# Nanobody side chains at the surface of a DUF2255 family protein

An isoleucine on a strand of the target, a DUF2255 family protein, lies at the middle of the site examined here. The starting nanobody (VHH) meets it in two ways, packing around its side chain and hydrogen bonding to its backbone.

Target sequence: MTPTTSPGTPTPPQRDGAAAGAGWSSTDLDRLGSAGELRIASRRADGSLRPFVIIWVTRVDDAIYVRSAHGVDNPWYRRALASGRGRISAGGVERDVRFEVPDASVHEAIDTASHAKYDRYGPGPVGAITGPHAWPATLRLVRGGLVD

Starting nanobody: QVQLVESGGGLVQPGGSLRLSCAASGFTLNFFVINWVRQPPGKGLEWVSGISYDFGTKTYADSVEGRFTIIRDNDKKMVYLQMTSLKTEDTAVYYCAKDFSGLGDDEEELRALLSEGQGTQVTVSS

Predicted starting complex, target first:
Amino acid sequence: MTPTTSPGTPTPPQRDGAAAGAGWSSTDLDRLGSAGELRIASRRADGSLRPFVIIWVTRVDDAIYVRSAHGVDNPWYRRALASGRGRISAGGVERDVRFEVPDASVHEAIDTASHAKYDRYGPGPVGAITGPHAWPATLRLVRGGLVD
Amino acid sequence: QVQLVESGGGLVQPGGSLRLSCAASGFTLNFFVINWVRQPPGKGLEWVSGISYDFGTKTYADSVEGRFTIIRDNDKKMVYLQMTSLKTEDTAVYYCAKDFSGLGDDEEELRALLSEGQGTQVTVSS
């Protein structure tokens, strides 16, 4: 009887755990990264959701990012940043999320991934969400909000 | 020249139905979100619904979800708002507007995007 597993080669740990700040499953990352658009909503102080806003979404490695095409003063961005909590829906994935300011080192990778995904629309729309002018209006989507 | 033209308004009774049209011309639609925004008499602007033109992703204000359906016809470059179960509170001038992203419920954002436009009047009256 041939062994079916190697005792010396453990499965690599998922980056995320439910109790330690759960991240995206590989299935969710694939679906969100492939989705053409994302619906995003921030929560009000009473826990209710604001209306969903349709935006673009970009995957880099194990993380999901969104940007405001209208800069830091855009109401959906300001509200998401201020509340820190919300919900997203894209590619068959619907999840509660937290909103975080990303590490500054990631912005060029987000630009590259956004161009790869969206350049087919021409330079106008993609230019609104790429380059140093767009970097300040970026949020990282972290799975697991308050319900986790 | 980019232009969106609303039509299809009218007088209906409560519980009635009406379909509004938004005709697009003069630009490439495939990266825009088309939004319906309304202004009730004596009140500020209210966002109603949005649809991404290319992917057809839809959003609705809570007050209309389940009663209104936003629809696109890519071949005709049209977006529609199918309204059913109309209430007197739905009385307003209805506008359509475009942006790279969907609009939300912030009146200042809505007003900045509706720099002109005739709108189409919907009156729901018993």

Residues are numbered sequentially along each chain, not by an antibody scheme. Besides this isoleucine, Ile54, the target presents Glu37 and Arg39, a helix bearing Tyr121 and Pro125, and a loop and helix running from His70 to Arg79.

All structures and effects described here are computed predictions, with no laboratory measurement behind them. Each step makes one or more replacements in the best binder so far, called the reference, and is judged against it.

## Step 1. Phe31Tyr + Leu103Asn

Phe31Tyr + Leu103Asn scores far below the starting reference. In the binder, Phe31 of CDR1 rests against target Tyr121 and Pro125, while Leu103 of CDR3 only grazes target Val53. The variant cannot be placed reliably, so its contacts are unknown and neither replacement can be singled out.

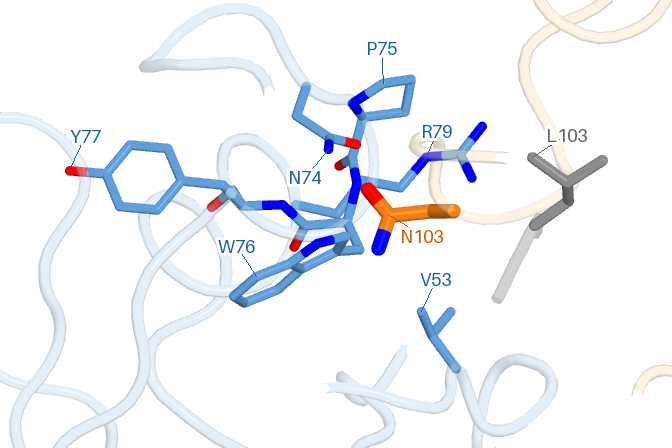
Leu103Asn is overlaid on the earlier pose, with the old side chain gray, the new one orange, and target residues including Val53, Pro75 and Trp76 blue. Each close-up shows one of several predicted models, with close polar atoms joined by dashes; the text follows the consensus of the predictions, so the two can differ.

## Step 2. Phe55Gly + Ala112Lys

Phe55Gly + Ala112Lys is predicted to impair binding severely. The binder's Phe55, in CDR2, covers target Gly36 and Glu37, whereas its Ala112 has no lasting contact. Loss of the ring is the likelier cause, although there is no dependable model of the new complex to confirm it.

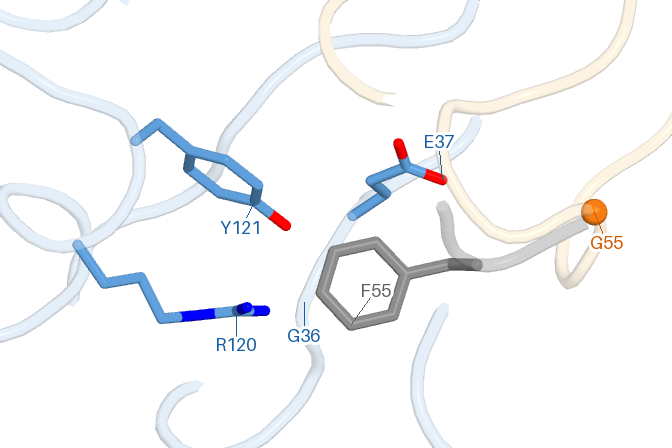
Phe55Gly is laid onto the earlier pose beside target Gly36, Glu37, Arg120 and Tyr121.

## Step 3. Asn30Gly + Gly50Ala

With Asn30Gly + Gly50Ala, the design scores below the reference. Binder Asn30 leans on target Tyr121, which glycine hardly reaches, and binder position 50 only skims target Ile54 with either residue. Elsewhere, binder Tyr53 gains contact with target Tyr121 as binder Phe55 leaves target Gly36 and Glu37, suggesting an unfavorable shift of CDR2.

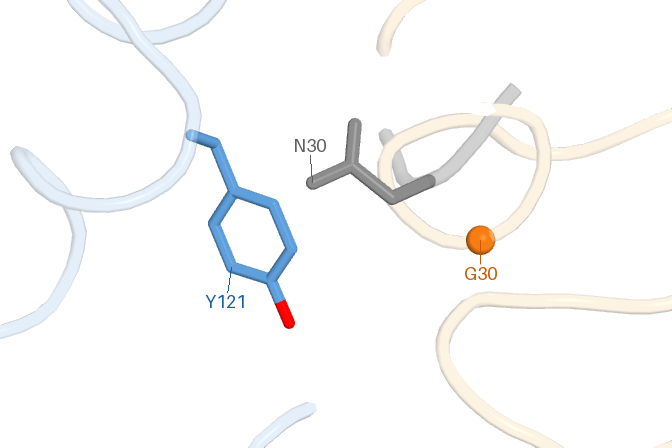
Asn30Gly is shown next to target Tyr121.

## Step 4. Glu109Phe

Glu109Phe is predicted to improve binding, and the variant becomes the reference. The glutamate, in the binder's CDR3, lies against target Pro75 alone, while phenylalanine also reaches target His70 and Asn74. A flat, uncharged ring probably covers this junction of loop and helix better than a carboxylate that prefers to stay hydrated.

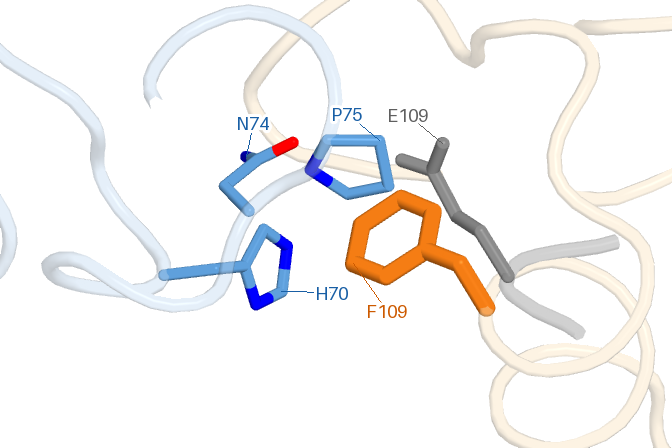
Glu109Phe is shown with target His70, Asn74 and Pro75.

## Step 5. Phe100Val

Phe100Val scores far below the new reference. Binder Phe100 spans Gly124, Pro125 and Ala128 on a target helix, and valine retains only the proline. These small residues leave a shallow surface that seems to need a ring's reach. A new salt bridge from binder Asp106 to target Arg78 does not compensate.

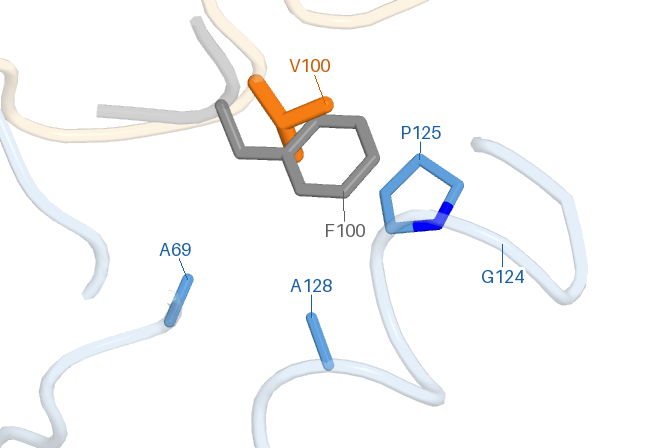
Phe100Val appears among target Ala69, Gly124, Pro125 and Ala128.

## Step 6. Asp54Glu + Phe55Gly

Together, Asp54Glu + Phe55Gly are predicted to impair binding greatly. Binder Glu54 keeps the aspartate's salt bridge to target Arg120 and hydrogen bond to target Tyr121, but no longer packs against that tyrosine. Binder Gly55 loses target Gly36 and Glu37. The binder's Ser52 and Tyr53 settle against target Glu37, and Tyr53 hydrogen bonds to target Trp56, apparently a poor exchange for the lost packing.

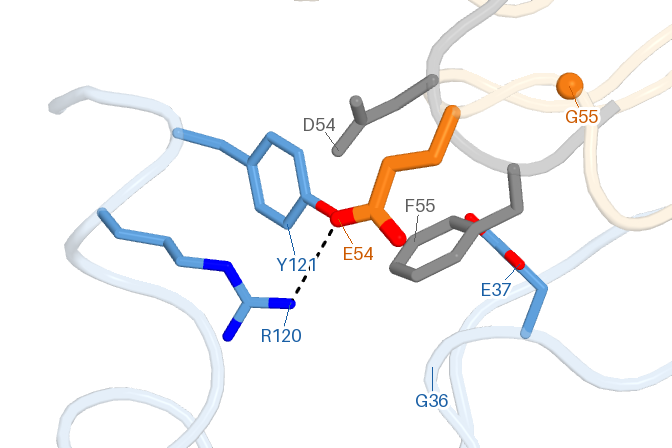
Asp54Glu + Phe55Gly is drawn with target Gly36, Glu37, Arg120 and Tyr121.

## Step 7. Gly50Val + Asp105Asn

The Gly50Val + Asp105Asn variant scores far below the reference. Binder Gly50 sits at the fringe of target Ile54, and binder Asp105 forms salt bridges with target Arg50 and Arg79. Valine might crowd its surroundings, and asparagine removes the charge, but the variant's placement is too uncertain to separate these explanations.

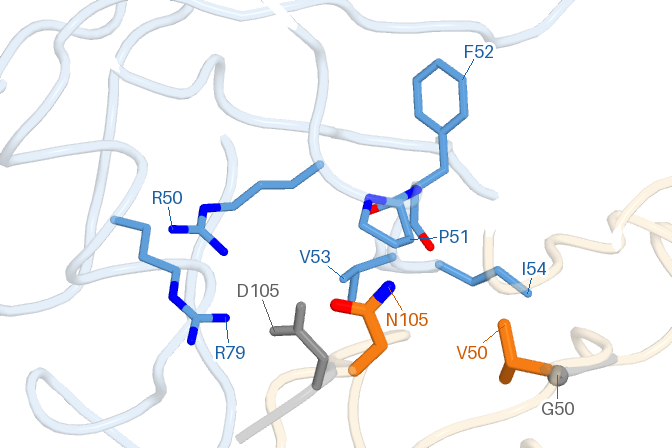
Gly50Val + Asp105Asn is superimposed on the earlier pose near target Arg50, Ile54 and Arg79.

## Step 8. Asn30Gly + Gly104Ile

Asn30Gly + Gly104Ile is predicted to impair binding sharply, and yields no trustworthy complex. In the reference, binder Asn30 touches target Tyr121 and binder Gly104 has no persistent partner. Since step 3 also includes Asn30Gly and loses less, the bulky, branched isoleucine probably adds to the damage.

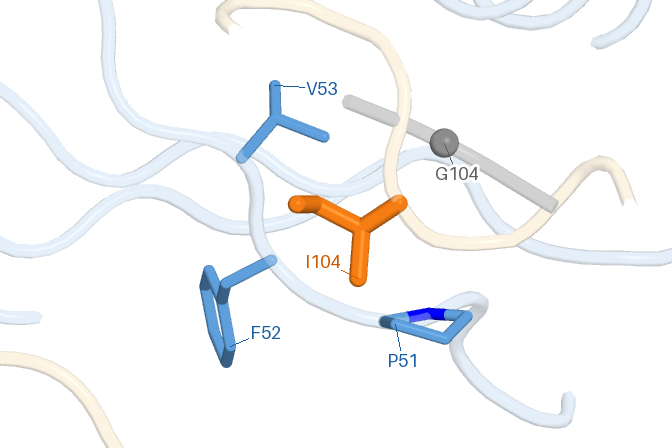
Gly104Ile is shown with target Pro51, Phe52 and Val53.

## Step 9. Asn30Lys + Phe31Asn

Asn30Lys + Phe31Asn scores far below the reference, with no settled position on the target. Both original binder residues lie against target Tyr121, and Phe31 also meets target Pro125. Losing the ring could undo this packing, and a lysine may be unwelcome near target Arg120, but neither effect is isolated.

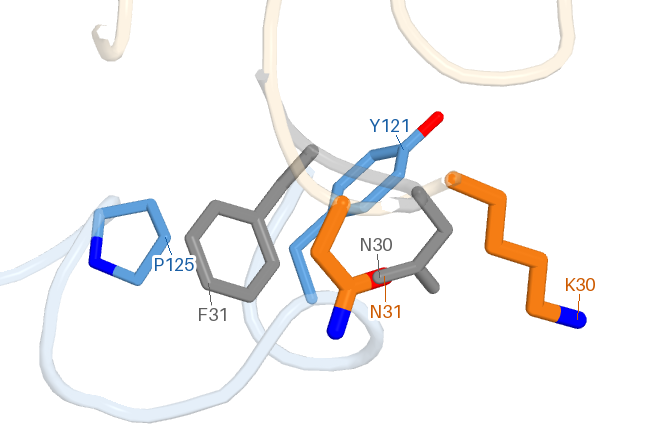
Asn30Lys + Phe31Asn appears beside target Tyr121 and Pro125.

## Step 10. Phe31Tyr + Ser101Leu

Phe31Tyr + Ser101Leu scores above the reference, and both replacements are carried forward. Binder Tyr31 preserves the contacts with target Tyr121 and Pro125. Binder Ser101 only brushes target Ile54, Ile55, His70 and Asn74, whereas leucine nestles against target Ile55 and Trp56.

Binder Phe100 also gains packing with target Trp56, and hydrogen bonds involving backbone now link it to target His70 and binder Lys58 to target Arg39. Binder Asp54 and Asp99 lose packing against target Tyr121 and His70, respectively. Better filling at position 101 plausibly explains the gain, though the tyrosine may contribute. Its acceptance here points to Leu103Asn as the likelier problem in step 1.

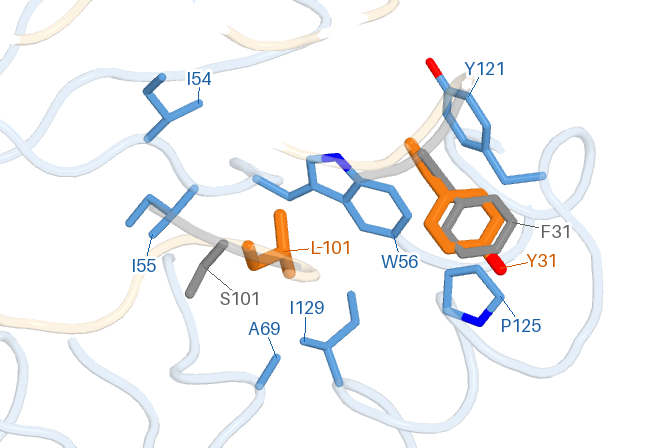
Phe31Tyr + Ser101Leu is shown with target residues including Ile55, Trp56, Tyr121 and Pro125.

## Step 11. Leu101Asp + Gly104Ala

Leu101Asp + Gly104Ala is predicted to improve binding and gives the next reference. Binder Asp101 gives up target Trp56 but packs against target Ile55 and Ala69, and it hydrogen bonds to the Ala69 backbone and to target Asn74 and Trp76. These polar partners, which a leucine side chain cannot use, may offset the cost of enclosing a charge.

Binder Ala104 rests on target Pro75 and Trp76, where glycine only skirts target Asn74 and Pro75. Among other adjustments, the contacts that binder Lys58 and Phe100 gain in step 10 disappear, and binder Asp99 again packs against target His70. Either replacement, or both, could supply the benefit.

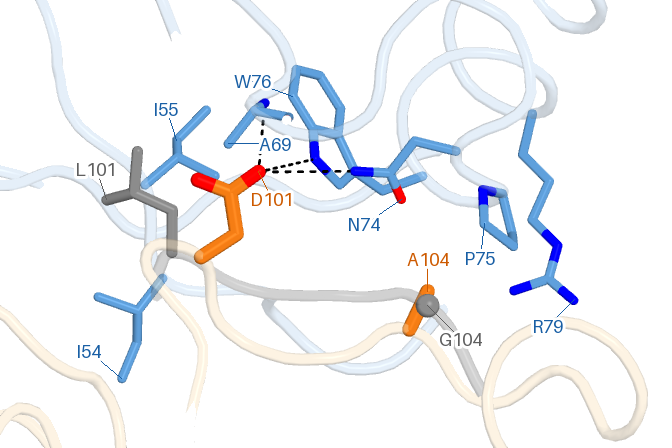
Leu101Asp + Gly104Ala is drawn among target residues including Ile55, Ala69, Asn74, Pro75 and Trp76.

## Step 12. Lys58Gln

Lys58Gln scores far below the reference. At this position at the end of the binder's CDR2, lysine and glutamine both make only glancing contact with target Arg39. The contacts do not explain the loss.

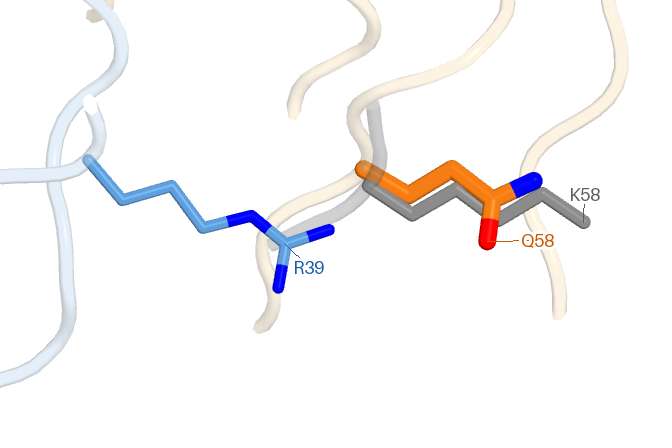
Lys58Gln is shown near target Arg39.

## Step 13. Gly102Tyr

Gly102Tyr is predicted to impair binding severely. Binder Gly102 forms a backbone-to-backbone hydrogen bond with target Ile54, which brings the chains close together. A tyrosine probably cannot fit that arrangement, though the variant is modelled too uncertainly to show a particular clash.

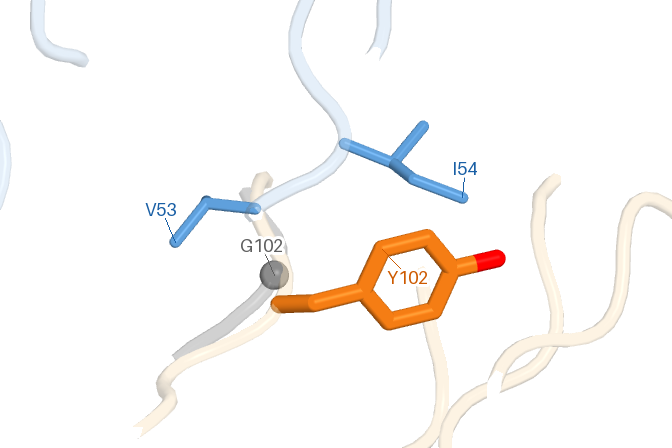
Gly102Tyr appears with target Val53 and Ile54.

## Step 14. Asn30Glu + Tyr31Arg

With Asn30Glu + Tyr31Arg, the binder scores far below the reference. Its Glu30 scarcely reaches target Tyr121, against which asparagine packs, and its Arg31 keeps that tyrosine but loses target Pro125. Long, charged side chains seem to fit these rings poorly, even though binder Asp54 gains a salt bridge to target Arg120.

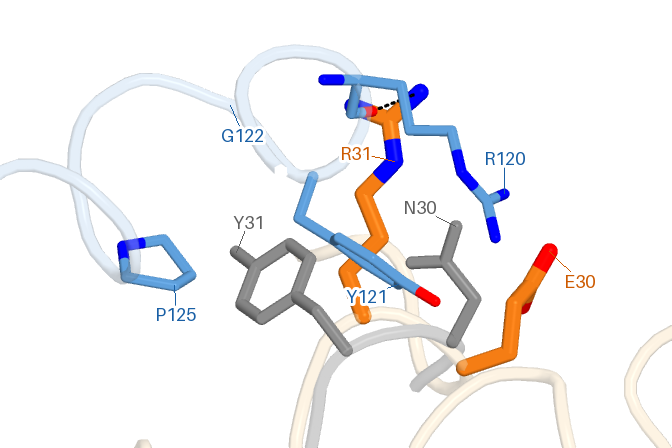
Asn30Glu + Tyr31Arg is shown along target Arg120, Tyr121, Gly122 and Pro125.

## Step 15. Asp99Leu + Phe109Leu

Asp99Leu + Phe109Leu is predicted to impair binding greatly, leaving the complex ill defined. Binder Asp99 packs against and hydrogen bonds to target His70, and binder Phe109 covers target His70, Asn74 and Pro75. Leucine supplies neither a polar group nor an aromatic face, so both contacts with the histidine may suffer.

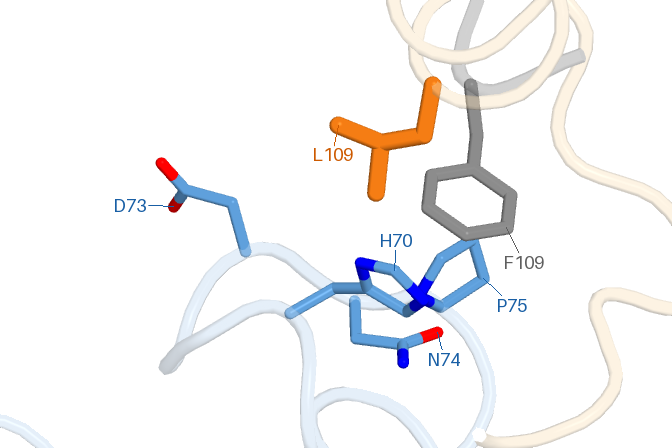
Phe109Leu is drawn with target His70, Asp73, Asn74 and Pro75.

## Step 16. Asp99Tyr + Phe100Ser

Asp99Tyr + Phe100Ser scores far below the reference and has no reliable placement. The binder gives up the carboxylate that bonds to target His70 and the ring over target Gly124, Pro125 and Ala128. Step 5 suggests that losing the ring could suffice, so the tyrosine's own effect remains unknown.

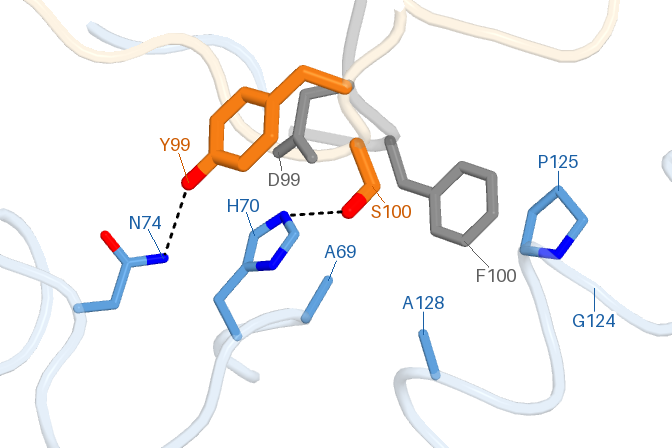
Asp99Tyr + Phe100Ser appears with target residues including His70, Gly124, Pro125 and Ala128.

## Step 17. Phe55Gly

On its own, Phe55Gly is predicted to impair binding sharply. Contact with target Gly36 and Glu37 vanishes at this position. Binder Asp54 loses its hydrogen bond to target Tyr121 and approaches the like charge of target Glu37, while binder Asp101 loses its bond to target Asn74. New packing by binder Ser52 and Tyr53 does not rescue the design. The ring probably both covers the target and organizes CDR2, and its absence could account for steps 2 and 6.

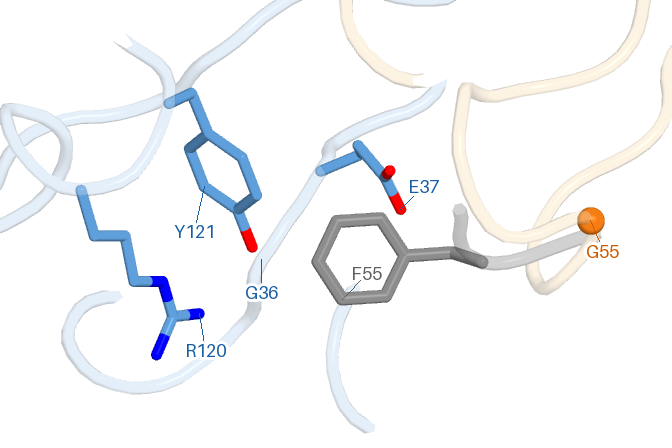
Phe55Gly is shown with target Gly36, Glu37, Arg120 and Tyr121.

## Step 18. Gly102Ser

Gly102Ser scores far below the reference. Serine keeps the backbone hydrogen bond to target Ile54 and adds packing there, and salt bridges form to target Arg79 and Arg120. However, binder Val33, Thr59 and Ala104 lose their packing against target Ile54, Arg39 and Trp76, respectively. Taken with step 13, this suggests that even a small side chain here displaces the surrounding interface.

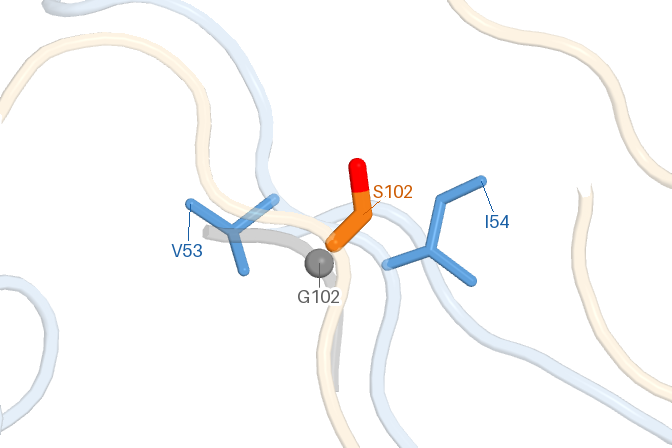
Gly102Ser is drawn beside target Val53 and Ile54.

## The resulting design

The best design is that of step 11. It carries Phe31Tyr + Ser101Asp + Gly104Ala + Glu109Phe, scores far above the starting nanobody, and has a confidently predicted interface.

Final nanobody: QVQLVESGGGLVQPGGSLRLSCAASGFTLNYFVINWVRQPPGKGLEWVSGISYDFGTKTYADSVEGRFTIIRDNDKKMVYLQMTSLKTEDTAVYYCAKDFDGLADDEEFLRALLSEGQGTQVTVSS

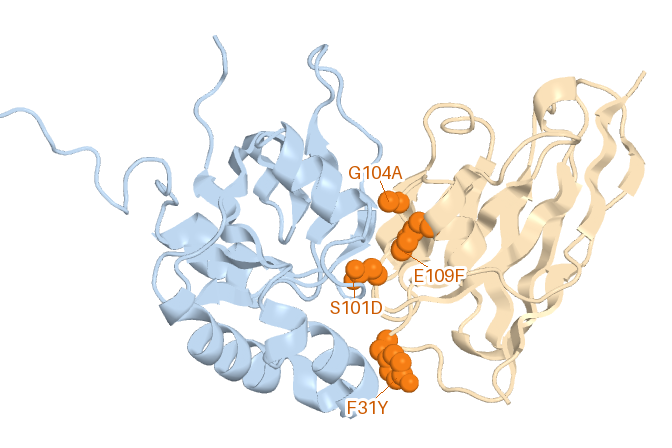
The whole final complex is shown with the target pale blue, the binder pale orange, and side chains that differ from the start as orange spheres.

## What the predictions favor

At the center, the predictions favor glycine at binder position 102, pairing its backbone with target Ile54 while binder Val33, Ser52, Thr57 and Thr59 surround that residue. Farther out, they favor aromatic rings: binder Phe55 over target Gly36 and Glu37, binder Phe100 over target Gly124, Pro125 and Ala128, and binder Phe109 over target His70, Asn74 and Pro75. Single replacements support the glycine and each of these rings, and also favor binder Lys58 over glutamine for no evident reason.

Paired replacements give less direct support to binder Asn30 and an aromatic residue at 31 against target Tyr121, and to binder Asp99 at target His70. The same holds for binder Asp101 among the polar groups of target Ala69, Asn74 and Trp76, and for the small binder Ala104 against target Pro75 and Trp76.

The predictions argue against trimming the binder's contacting rings or adding a side chain at its position 102. More tentatively, they disfavor a bulky residue at 104 and charged residues at 30 and 31.